# Reading an antibody interface on a YCII-related protein

The surface covered here is a helical stretch and a nearby loop on a YCII-related domain-containing protein from Tremellomycetes, possibly one domain of a larger protein. The binder is an antibody Fv with a heavy chain (HC) and a light chain (LC), each numbered sequentially. Every structure and binding outcome is a prediction from a modelled interface, not a measurement.

Target: MPRFLCYCPDYPDSLEKRFSVRPQHLVAAKADLDSGVQSAQPPLCVHGVPFLPRIGTKQRDAVLPEGTPNIAGSFMIYRFDSIEECWARLKADVYWTAGVWDKERMEVEELIG

Starting design: VH: QVQLQHSGGGLEQPGGSLRISCAASGFSVSYYAMSWVRQAPGKGLQWVSTISYDGSSTHYADSVRGRFTVSRDTSKNMVYLQMNSLRVEDTALYYCVKQNFYLDFWGQGTLVTVSS VL: DIQMTQSPATLSVSPGETVTLSCRASQSVHNYFAWYRHKAGQAPMILVSGTFGRVSGAPARFSGSGYGTEFTLTITSLQSEDFAVYYCLQYLKYPTTFGQGTKVEVK

Folding the sequences together gives this model.
Amino acid sequence: MPRFLCYCPDYPDSLEKRFSVRPQHLVAAKADLDSGVQSAQPPLCVHGVPFLPRIGTKQRDAVLPEGTPNIAGSFMIYRFDSIEECWARLKADVYWTAGVWDKERMEVEELIG
Amino acid sequence: QVQLQHSGGGLEQPGGSLRISCAASGFSVSYYAMSWVRQAPGKGLQWVSTISYDGSSTHYADSVRGRFTVSRDTSKNMVYLQMNSLRVEDTALYYCVKQNFYLDFWGQGTLVTVSS
Amino acid sequence: DIQMTQSPATLSVSPGETVTLSCRASQSVHNYFAWYRHKAGQAPMILVSGTFGRVSGAPARFSGSGYGTEFTLTITSLQSEDFAVYYCLQYLKYPTTFGQGTKVEVK
Repeated sequence: MPRFLCYCPDYPDSLEKRFSVRPQHLVAAKADLDSGVQSAQPPLCVHGVPFLPRIGTKQRDAVLPEGTPNIAGSFMIYRFDSIEECWARLKADVYWTAGVWDKERMEVEELIG
Repeated sequence: QVQLQHSGGGLEQPGGSLRISCAASGFSVSYYAMSWVRQAPGKGLQWVSTISYDGSSTHYADSVRGRFTVSRDTSKNMVYLQMNSLRVEDTALYYCVKQNFYLDFWGQGTLVTVSS
Repeated sequence: DIQMTQSPATLSVSPGETVTLSCRASQSVHNYFAWYRHKAGQAPMILVSGTFGRVSGAPARFSGSGYGTEFTLTITSLQSEDFAVYYCLQYLKYPTTFGQGTKVEVK
């Protein structure tokens, strides 16, 4: 089953919205990370983490409320039979439907291996 | 529906202890910062304490630091405020508050009275 | 600690008037501030956030503005439920701090 790199940057000023819908996102993400355990198969999600704004950008140096993580988007590695199925999963995510991920900057690439 | 149900308020003597509780429904306390805010009779709102969204840190107003402890039980979806070494000036209506950046949703409050 | 100072302390007005309440922070909180209405016998209600504007569920007659140290809440066409105490809040730094309150009362 092919693996896909998923680069899902957030819209500017989306942190509150991200945290408001994060419980729904995390339920789905955990299901993808835990998929295949019952069937002794590899999980759909190989890896998933939020990422920092790039060093040298205004967002990296933004003043945020104390204790707020500075998140610029999501990174995942998914297993699907096709890139179309991978995009279908991303478009079903609450971060897509609620407008957290910047649909115009998302990228999906098939990985070697 | 988001709801915050208070319990555990009452009367104590100075130097005593009390634990107040907040039961959350409609969201999980494991995903949000949870705060306590109080209002003494005839006074304004005063922030008391916050437990961070991931439970990794706690924060306290100077007037309660070292005497009060905020905690949570994510399996029961509960937030607690353990109040030790109580003083008359701790007399207030105590609100449990869900926090998403700002203080987003408030419970009805529970009254704590400290008098001899 | 960041002090939040509200003015006026009390405002006596008639229903249907438009009013503006002020809040000043002792140091910049950028746009990390909020306004609350507190009616007697009820929990405080969030009205406006500096980062997100009027909060969902808050009446359209409430609007806020400000950045840095000076903030305002405008209430157009006061309704009976608006005779209450209003608090500003900064949430940039711990300790999180409220202003002392502005009481809006019927003239």

Residues labelled HC or LC belong to the binder; all others belong to the target.

## Step 1

Does a variant with HC F101N, HC Y102F and LC Y32V retain, exceed or fall short of the starting design's predicted binding?

Result: It falls far short, with no reliable pose. In CDR-H3, HC F101 lies against L15, E16, F19 and T68, and HC Y102 hydrogen-bonds to E16. LC Y32 (CDR-L1) covers V63 to P65 and bonds to the V63 backbone. Removing rings and hydroxyls together probably undermines both patches.

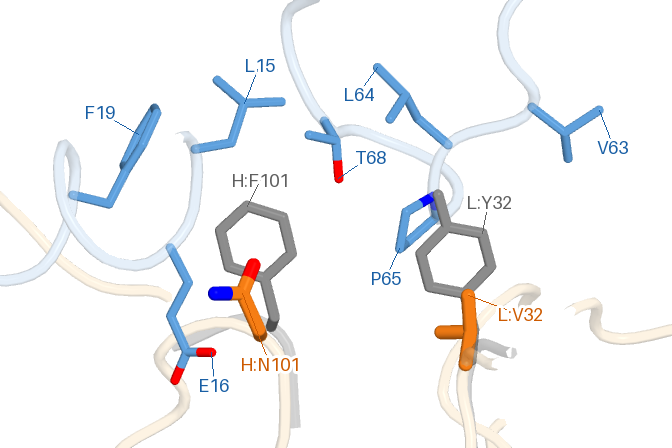
HC F101N and LC Y32V on the earlier pose near E16, F19 and V63 to P65, with old side chains gray, new ones orange and target residues blue. Only one of the repeated predictions is pictured each time, with dashes for its possible hydrogen bonds; a bond that most other predictions lack is treated as absent in the text.

## Step 2

What is the expected effect of HC N100D and LC L92G on binding?

Result: A large expected loss, without a dependable pose. HC N100 (CDR-H3) bonds to the E16 backbone, and LC L92 (CDR-L3) pairs backbone to backbone with E66. Aspartate may be repelled by E16, while glycine may make CDR-L3 too flexible.

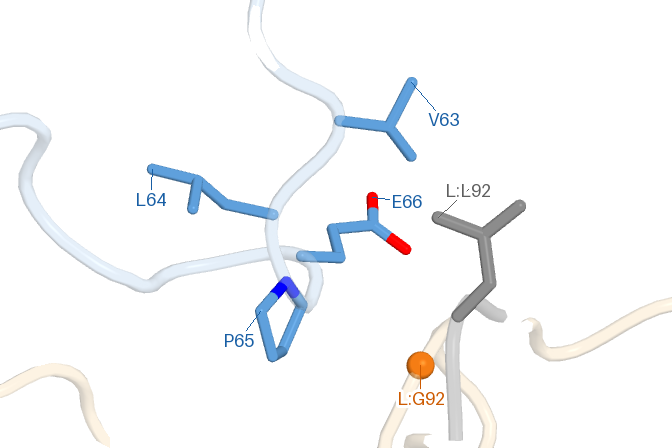
LC L92G beside V63, L64, P65 and E66.

## Step 3

With HC Y32F and HC F101Y, is predicted binding tightened or loosened?

Result: Loosened, and the pose is uncertain. HC Y32 (CDR-H1) bonds to the backbone of F19 and S20, which a ring without a hydroxyl cannot do. Meanwhile, HC F101Y adds a hydroxyl to a largely nonpolar contact. Either could be responsible.

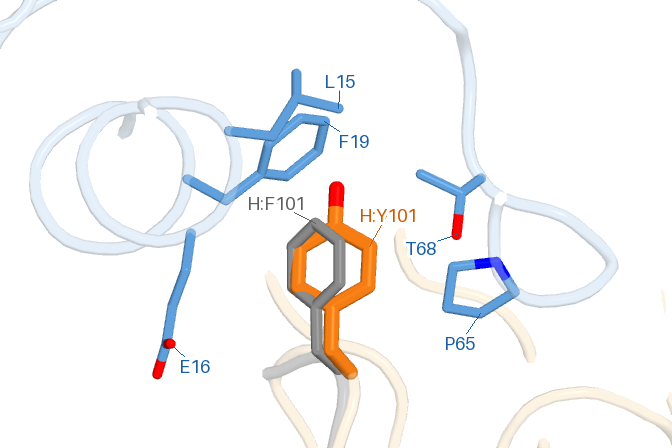
HC F101Y on the earlier pose, near L15, E16, F19 and T68.

## Step 4

Do HC F101L, LC F33L and LC V55A retain, exceed or fall short of the predicted binding of the best design so far?

Result: They roughly retain it, and are not carried forward. HC L101 loses L15 but keeps E16, F19 and T68, suggesting that an aliphatic side chain can serve here. LC 33 (CDR-L1) and LC 55 (CDR-L2) make no steady target contact either way. Elsewhere, LC S49 gains a hydrogen bond to E16, while LC F52 leaves E16 and HC Y53 leaves F19.

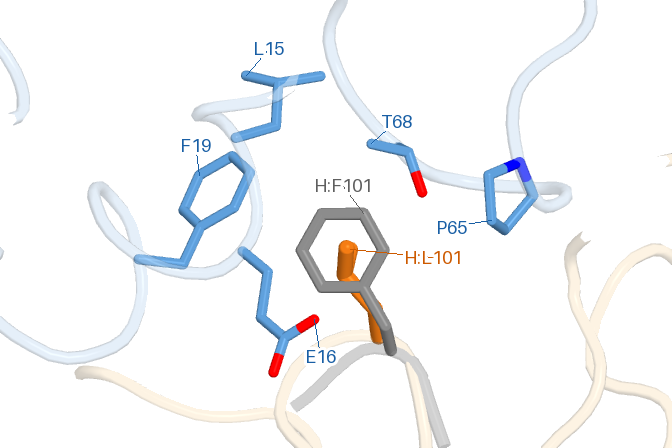
HC F101L among L15, E16, F19 and T68.

## Step 5

What are HC Y53H, HC F101P and LC K93I expected to do to binding?

Result: Diminish it greatly, with no trustworthy pose. HC Y53 (CDR-H2) rests against F19 and P69, whereas LC K93 (CDR-L3) only grazes E66. Proline at HC 101 shortens a well-connected side chain and constrains the loop, a plausible but unisolated cause.

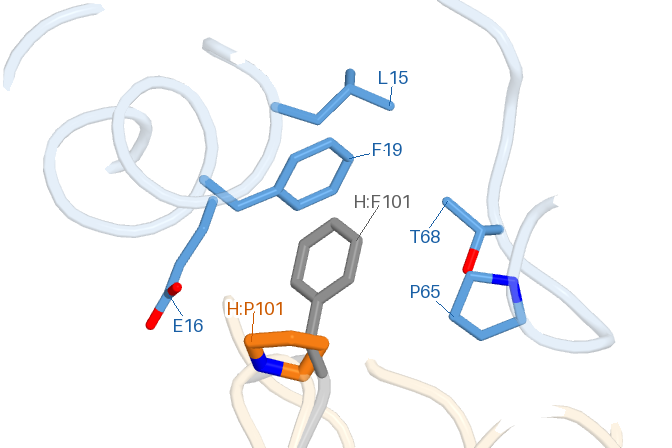
HC F101P on the earlier pose, near L15, E16, F19 and T68.

## Step 6

Do HC N100R and LC Y32H tighten or loosen modelled binding?

Result: They loosen it greatly, and the model settles on no clear pose. Arginine could complement E16, but may not fit where HC N100 meets its backbone. Histidine at LC 32 is shorter than tyrosine and may miss the bond to V63.

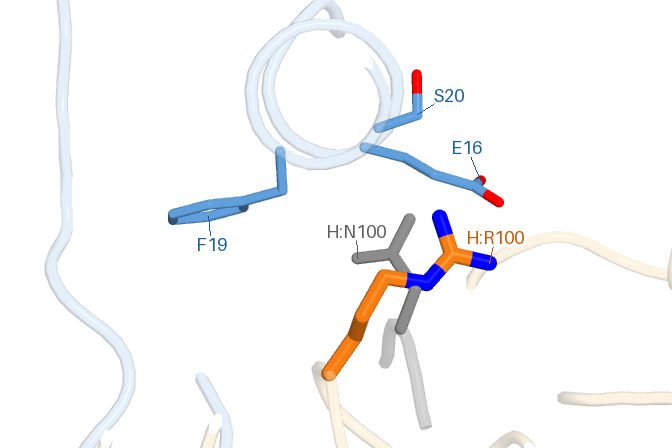
HC N100R beside E16, F19 and S20.

## Step 7

With HC Y31S, HC Y53R and LC Y91W, does predicted binding hold, rise or fall?

Result: It falls steeply, with no reliable pose. HC Y31 (CDR-H1) covers P23 and L26, and LC Y91 (CDR-L3) meets P65. Serine gives up ring contact, tryptophan may crowd P65, and arginine at HC 53 puts positive charge near R22. Their shares cannot be separated.

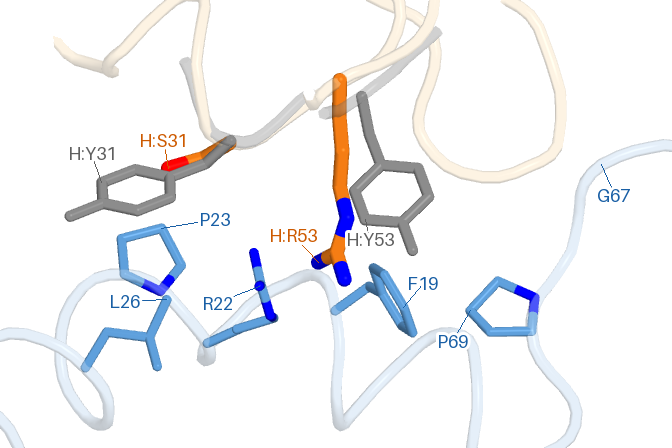
HC Y53R and HC Y31S on the earlier pose, near F19, R22, P23, L26 and P69.

## Step 8

What effect on binding is expected from HC Y31T, HC N100G and LC Y32W?

Result: A plain reduction is expected, and the pose is doubtful. Threonine offers P23 and L26 less surface, and glycine removes the HC 100 amide. Tryptophan keeps LC 32 aromatic but lacks tyrosine's hydroxyl, so ring character alone may not suffice beside V63.

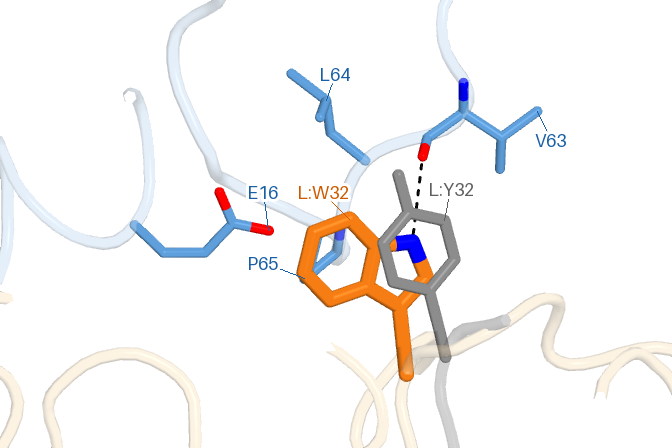
LC Y32W beside V63, L64 and P65.

## Step 9

With LC F52V, LC K93F and LC Y94T, is predicted binding tighter or looser?

Result: Much looser, with no dependable pose. The rings of LC F52 (CDR-L2) and LC Y94 (CDR-L3) lie along E16 and E66 respectively, and shorter branched residues probably cover those glutamates poorly. LC K93F also removes a positive charge near E66.

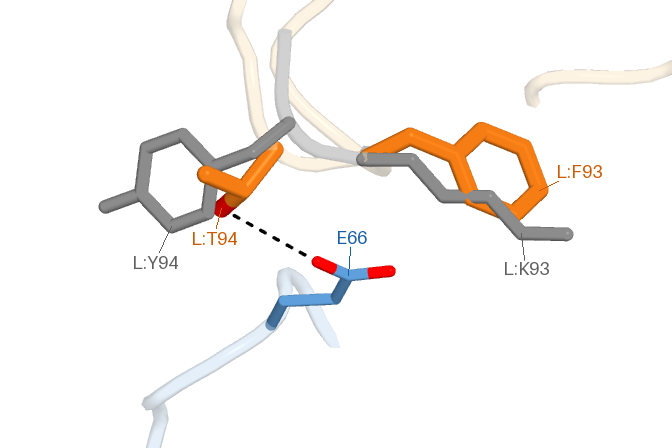
LC Y94T and LC K93F beside E66.

## Step 10

Do HC Y53D, HC N100F and HC Y102F retain, exceed or fall short of the starting design's predicted binding?

Result: They roughly retain it, so the starting design stays. HC D53 trades nonpolar contacts for a salt bridge with R22. HC F100 meets F19 and S20, but the hydrogen bonds from HC 100 and HC 102 to E16 disappear. HC Y32 also loses its S20 bond, and HC F101 leaves L15 and T68. Gains and losses seem to cancel.

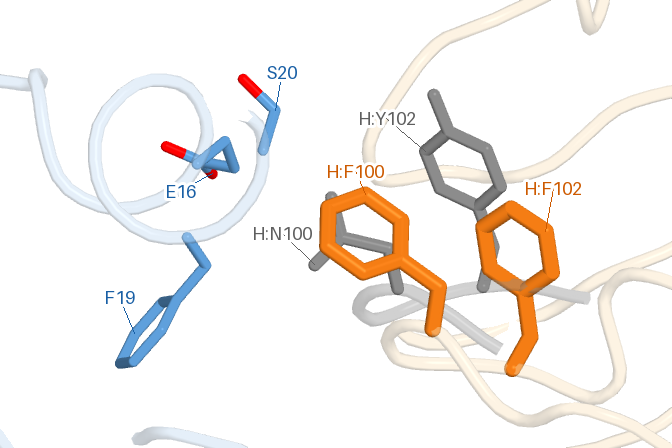
HC N100F and HC Y102F near E16, F19 and S20.

## Step 11

What is the expected effect of LC N31K, LC F52Y and LC Y91F on binding?

Result: An expected improvement, making this the best design so far. LC Y52 stays against E16 and adds a hydrogen bond to the K17 backbone, plausibly through its new hydroxyl. LC F91 keeps P65, and LC L92 gains V63. LC 31 (CDR-L1) has no steady contact before or after, though lysine may suit this acidic neighbourhood.

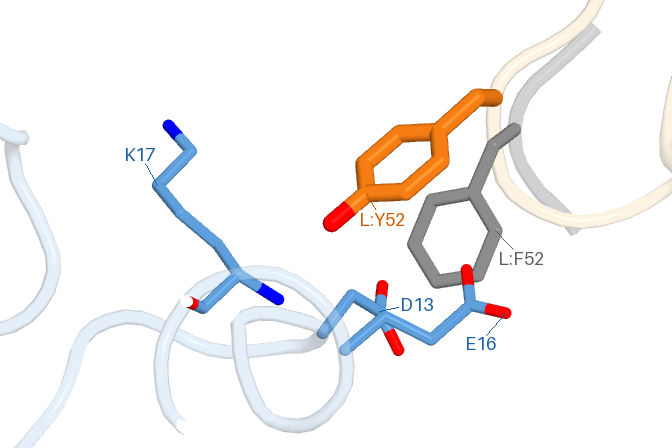
LC F52Y near D13, E16 and K17.

## Step 12

Do HC Y32R, HC F101P and HC Y102E tighten or loosen predicted binding?

Result: They loosen it greatly. HC R32 still touches P23, but HC P101 keeps only P65, abandoning L15, E16, F19 and T68. HC 102, by now just grazing E16, loses that contact as a like-charged glutamate, and LC L92 leaves V63. Proline again looks poorly suited to HC 101.

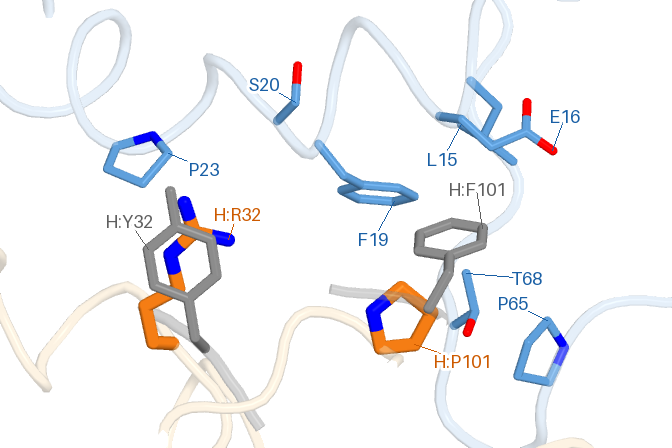
HC F101P and HC Y32R near E16, F19, P23 and P65.

## Step 13

With HC Y53E, HC F101L and LC F91Y, is the predicted binding of the best design so far retained, exceeded or missed?

Result: Exceeded, and all three are carried forward. HC E53 exchanges P69 for a salt bridge with R22, as aspartate did in step 10. HC L101 only brushes T68, and the restored LC Y91 keeps P65. HC Y31 gains V27 and LC Y52 gains S20, while LC L92 leaves V63. The charge pair may help offset the lost phenylalanine contacts.

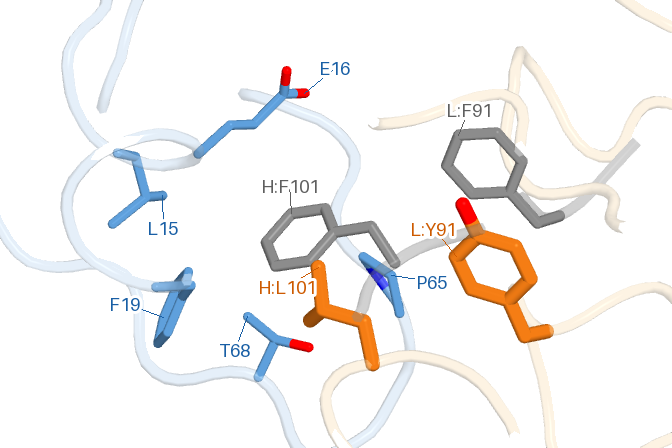
HC F101L and LC F91Y near F19, P65 and T68.

## Step 14

How are LC Y52F and LC L92S expected to affect binding?

Result: They are expected to diminish it greatly, leaving no reliable pose. LC Y52 now bonds to the backbone of E16 and S20, which phenylalanine's side chain cannot do. Serine could keep the LC 92 backbone bond to E66, but may support the loop less well than leucine.

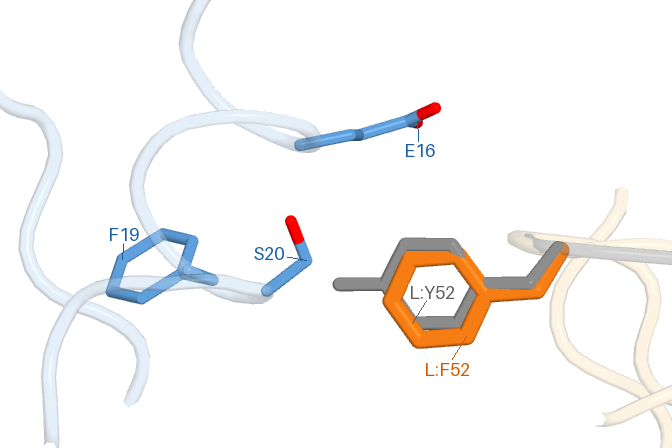
LC Y52F on the earlier pose, beside E16, F19 and S20.

## Step 15

With HC Y31W, LC L92V and LC Y94F, is modelled binding tightened or loosened?

Result: Loosened, by a wide margin. HC W31 keeps V27, swaps L26 for P23 and gains a backbone hydrogen bond with R22. LC V92 and LC F94 preserve their predecessors' interactions with E66. These contacts do not explain the drop.

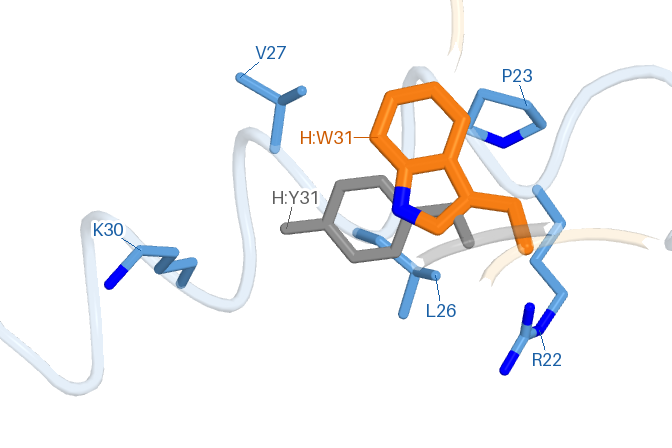
HC Y31W near R22, P23, L26 and V27.

## Step 16

Do LC Y52F and LC L92Y retain, exceed or fall short of the predicted binding of the best design so far?

Result: They fall far short, and the binder shifts position. LC F52 leaves E16 and S20 for F80, A88 and R89, while LC Y92 loses E66. HC Y31 and HC Y32 release V27 and P23 respectively. As in step 14, both light-chain positions change together, so neither takes sole blame.

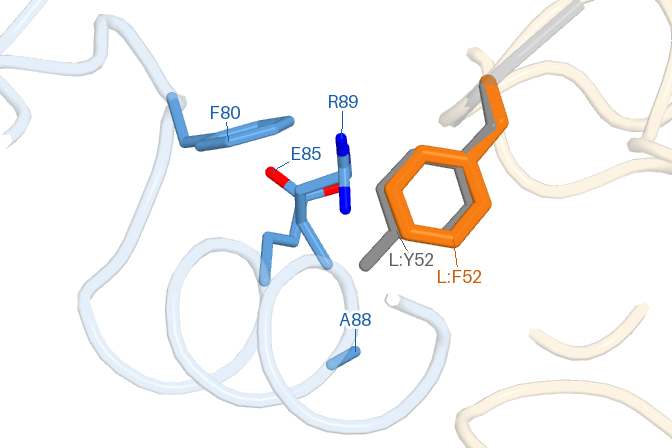
LC Y52F near F80, A88 and R89, with the old binder laid onto the new pose.

## Step 17

What is the expected effect of HC Y31D, LC H30Y and LC Y91T on binding?

Result: A large expected loss. HC D31 touches P23 instead of L26 and V27, and LC Y30 (CDR-L1) keeps V63. LC T91 scarcely reaches P65, suggesting that a ring fits better there. HC L101 gains E16, but LC Y32 loses packing against V63, and LC Y52 loses its E16 bond and S20 packing.

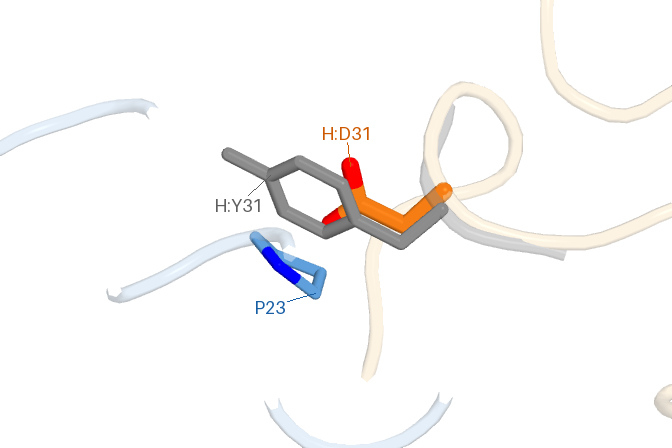
HC Y31D beside P23, with the old binder laid onto the new pose.

## Step 18

With HC Y31A and HC L103P, is predicted binding tightened or loosened?

Result: Tightened, and both are kept. HC A31 gives up L26 and V27 and sits against P23, so a large ring appears unnecessary here. HC 103 (CDR-H3) has no steady target contact before or after. Proline might stiffen the loop helpfully, but the contacts do not explain the gain.

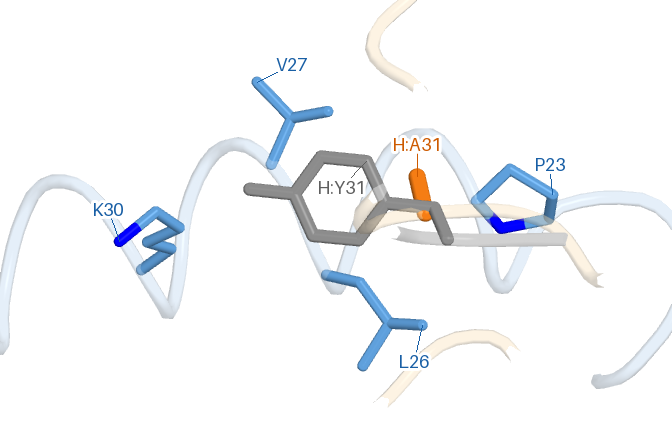
HC Y31A near P23, L26, V27 and K30.

## What this target wants from a binder

The step 18 design is the best overall, with a confidently modelled interface and much better predicted binding than the start. It carries HC Y31A, Y53E, F101L and L103P, plus LC N31K and F52Y.

Final design: VH: QVQLQHSGGGLEQPGGSLRISCAASGFSVSAYAMSWVRQAPGKGLQWVSTISEDGSSTHYADSVRGRFTVSRDTSKNMVYLQMNSLRVEDTALYYCVKQNLYPDFWGQGTLVTVSS VL: DIQMTQSPATLSVSPGETVTLSCRASQSVHKYFAWYRHKAGQAPMILVSGTYGRVSGAPARFSGSGYGTEFTLTITSLQSEDFAVYYCLQYLKYPTTFGQGTKVEVK

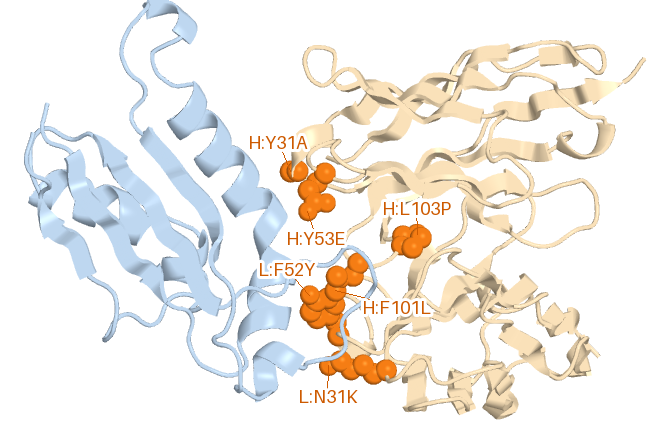
The final complex, with the target pale blue, the binder pale orange and side chains that differ from the start as orange spheres.

Along the helix, the predictions favor complementary charges: HC E53 pairs with R22, and in the final model LC K31 pairs with E16. They also favor tyrosine at LC 52, bonding to the backbone of E16 and S20. Against F19, HC 101 suits leucine or phenylalanine, while HC N100 bonds to the backbone. HC A31 and HC Y32 cover P23.

Along the loop, the predictions favor LC Y32 across V63 to P65, with LC H30 beside V63, and tyrosine or phenylalanine at LC 91 against P65. LC L92 and LC Y94 hold E66 through backbone hydrogen bonds.

They disfavor variants that replace LC Y32 or LC L92, remove the LC Y52 hydroxyl, or put proline or a polar residue at HC 101. Every substitution was tried alongside others, so these preferences remain inferences from combinations.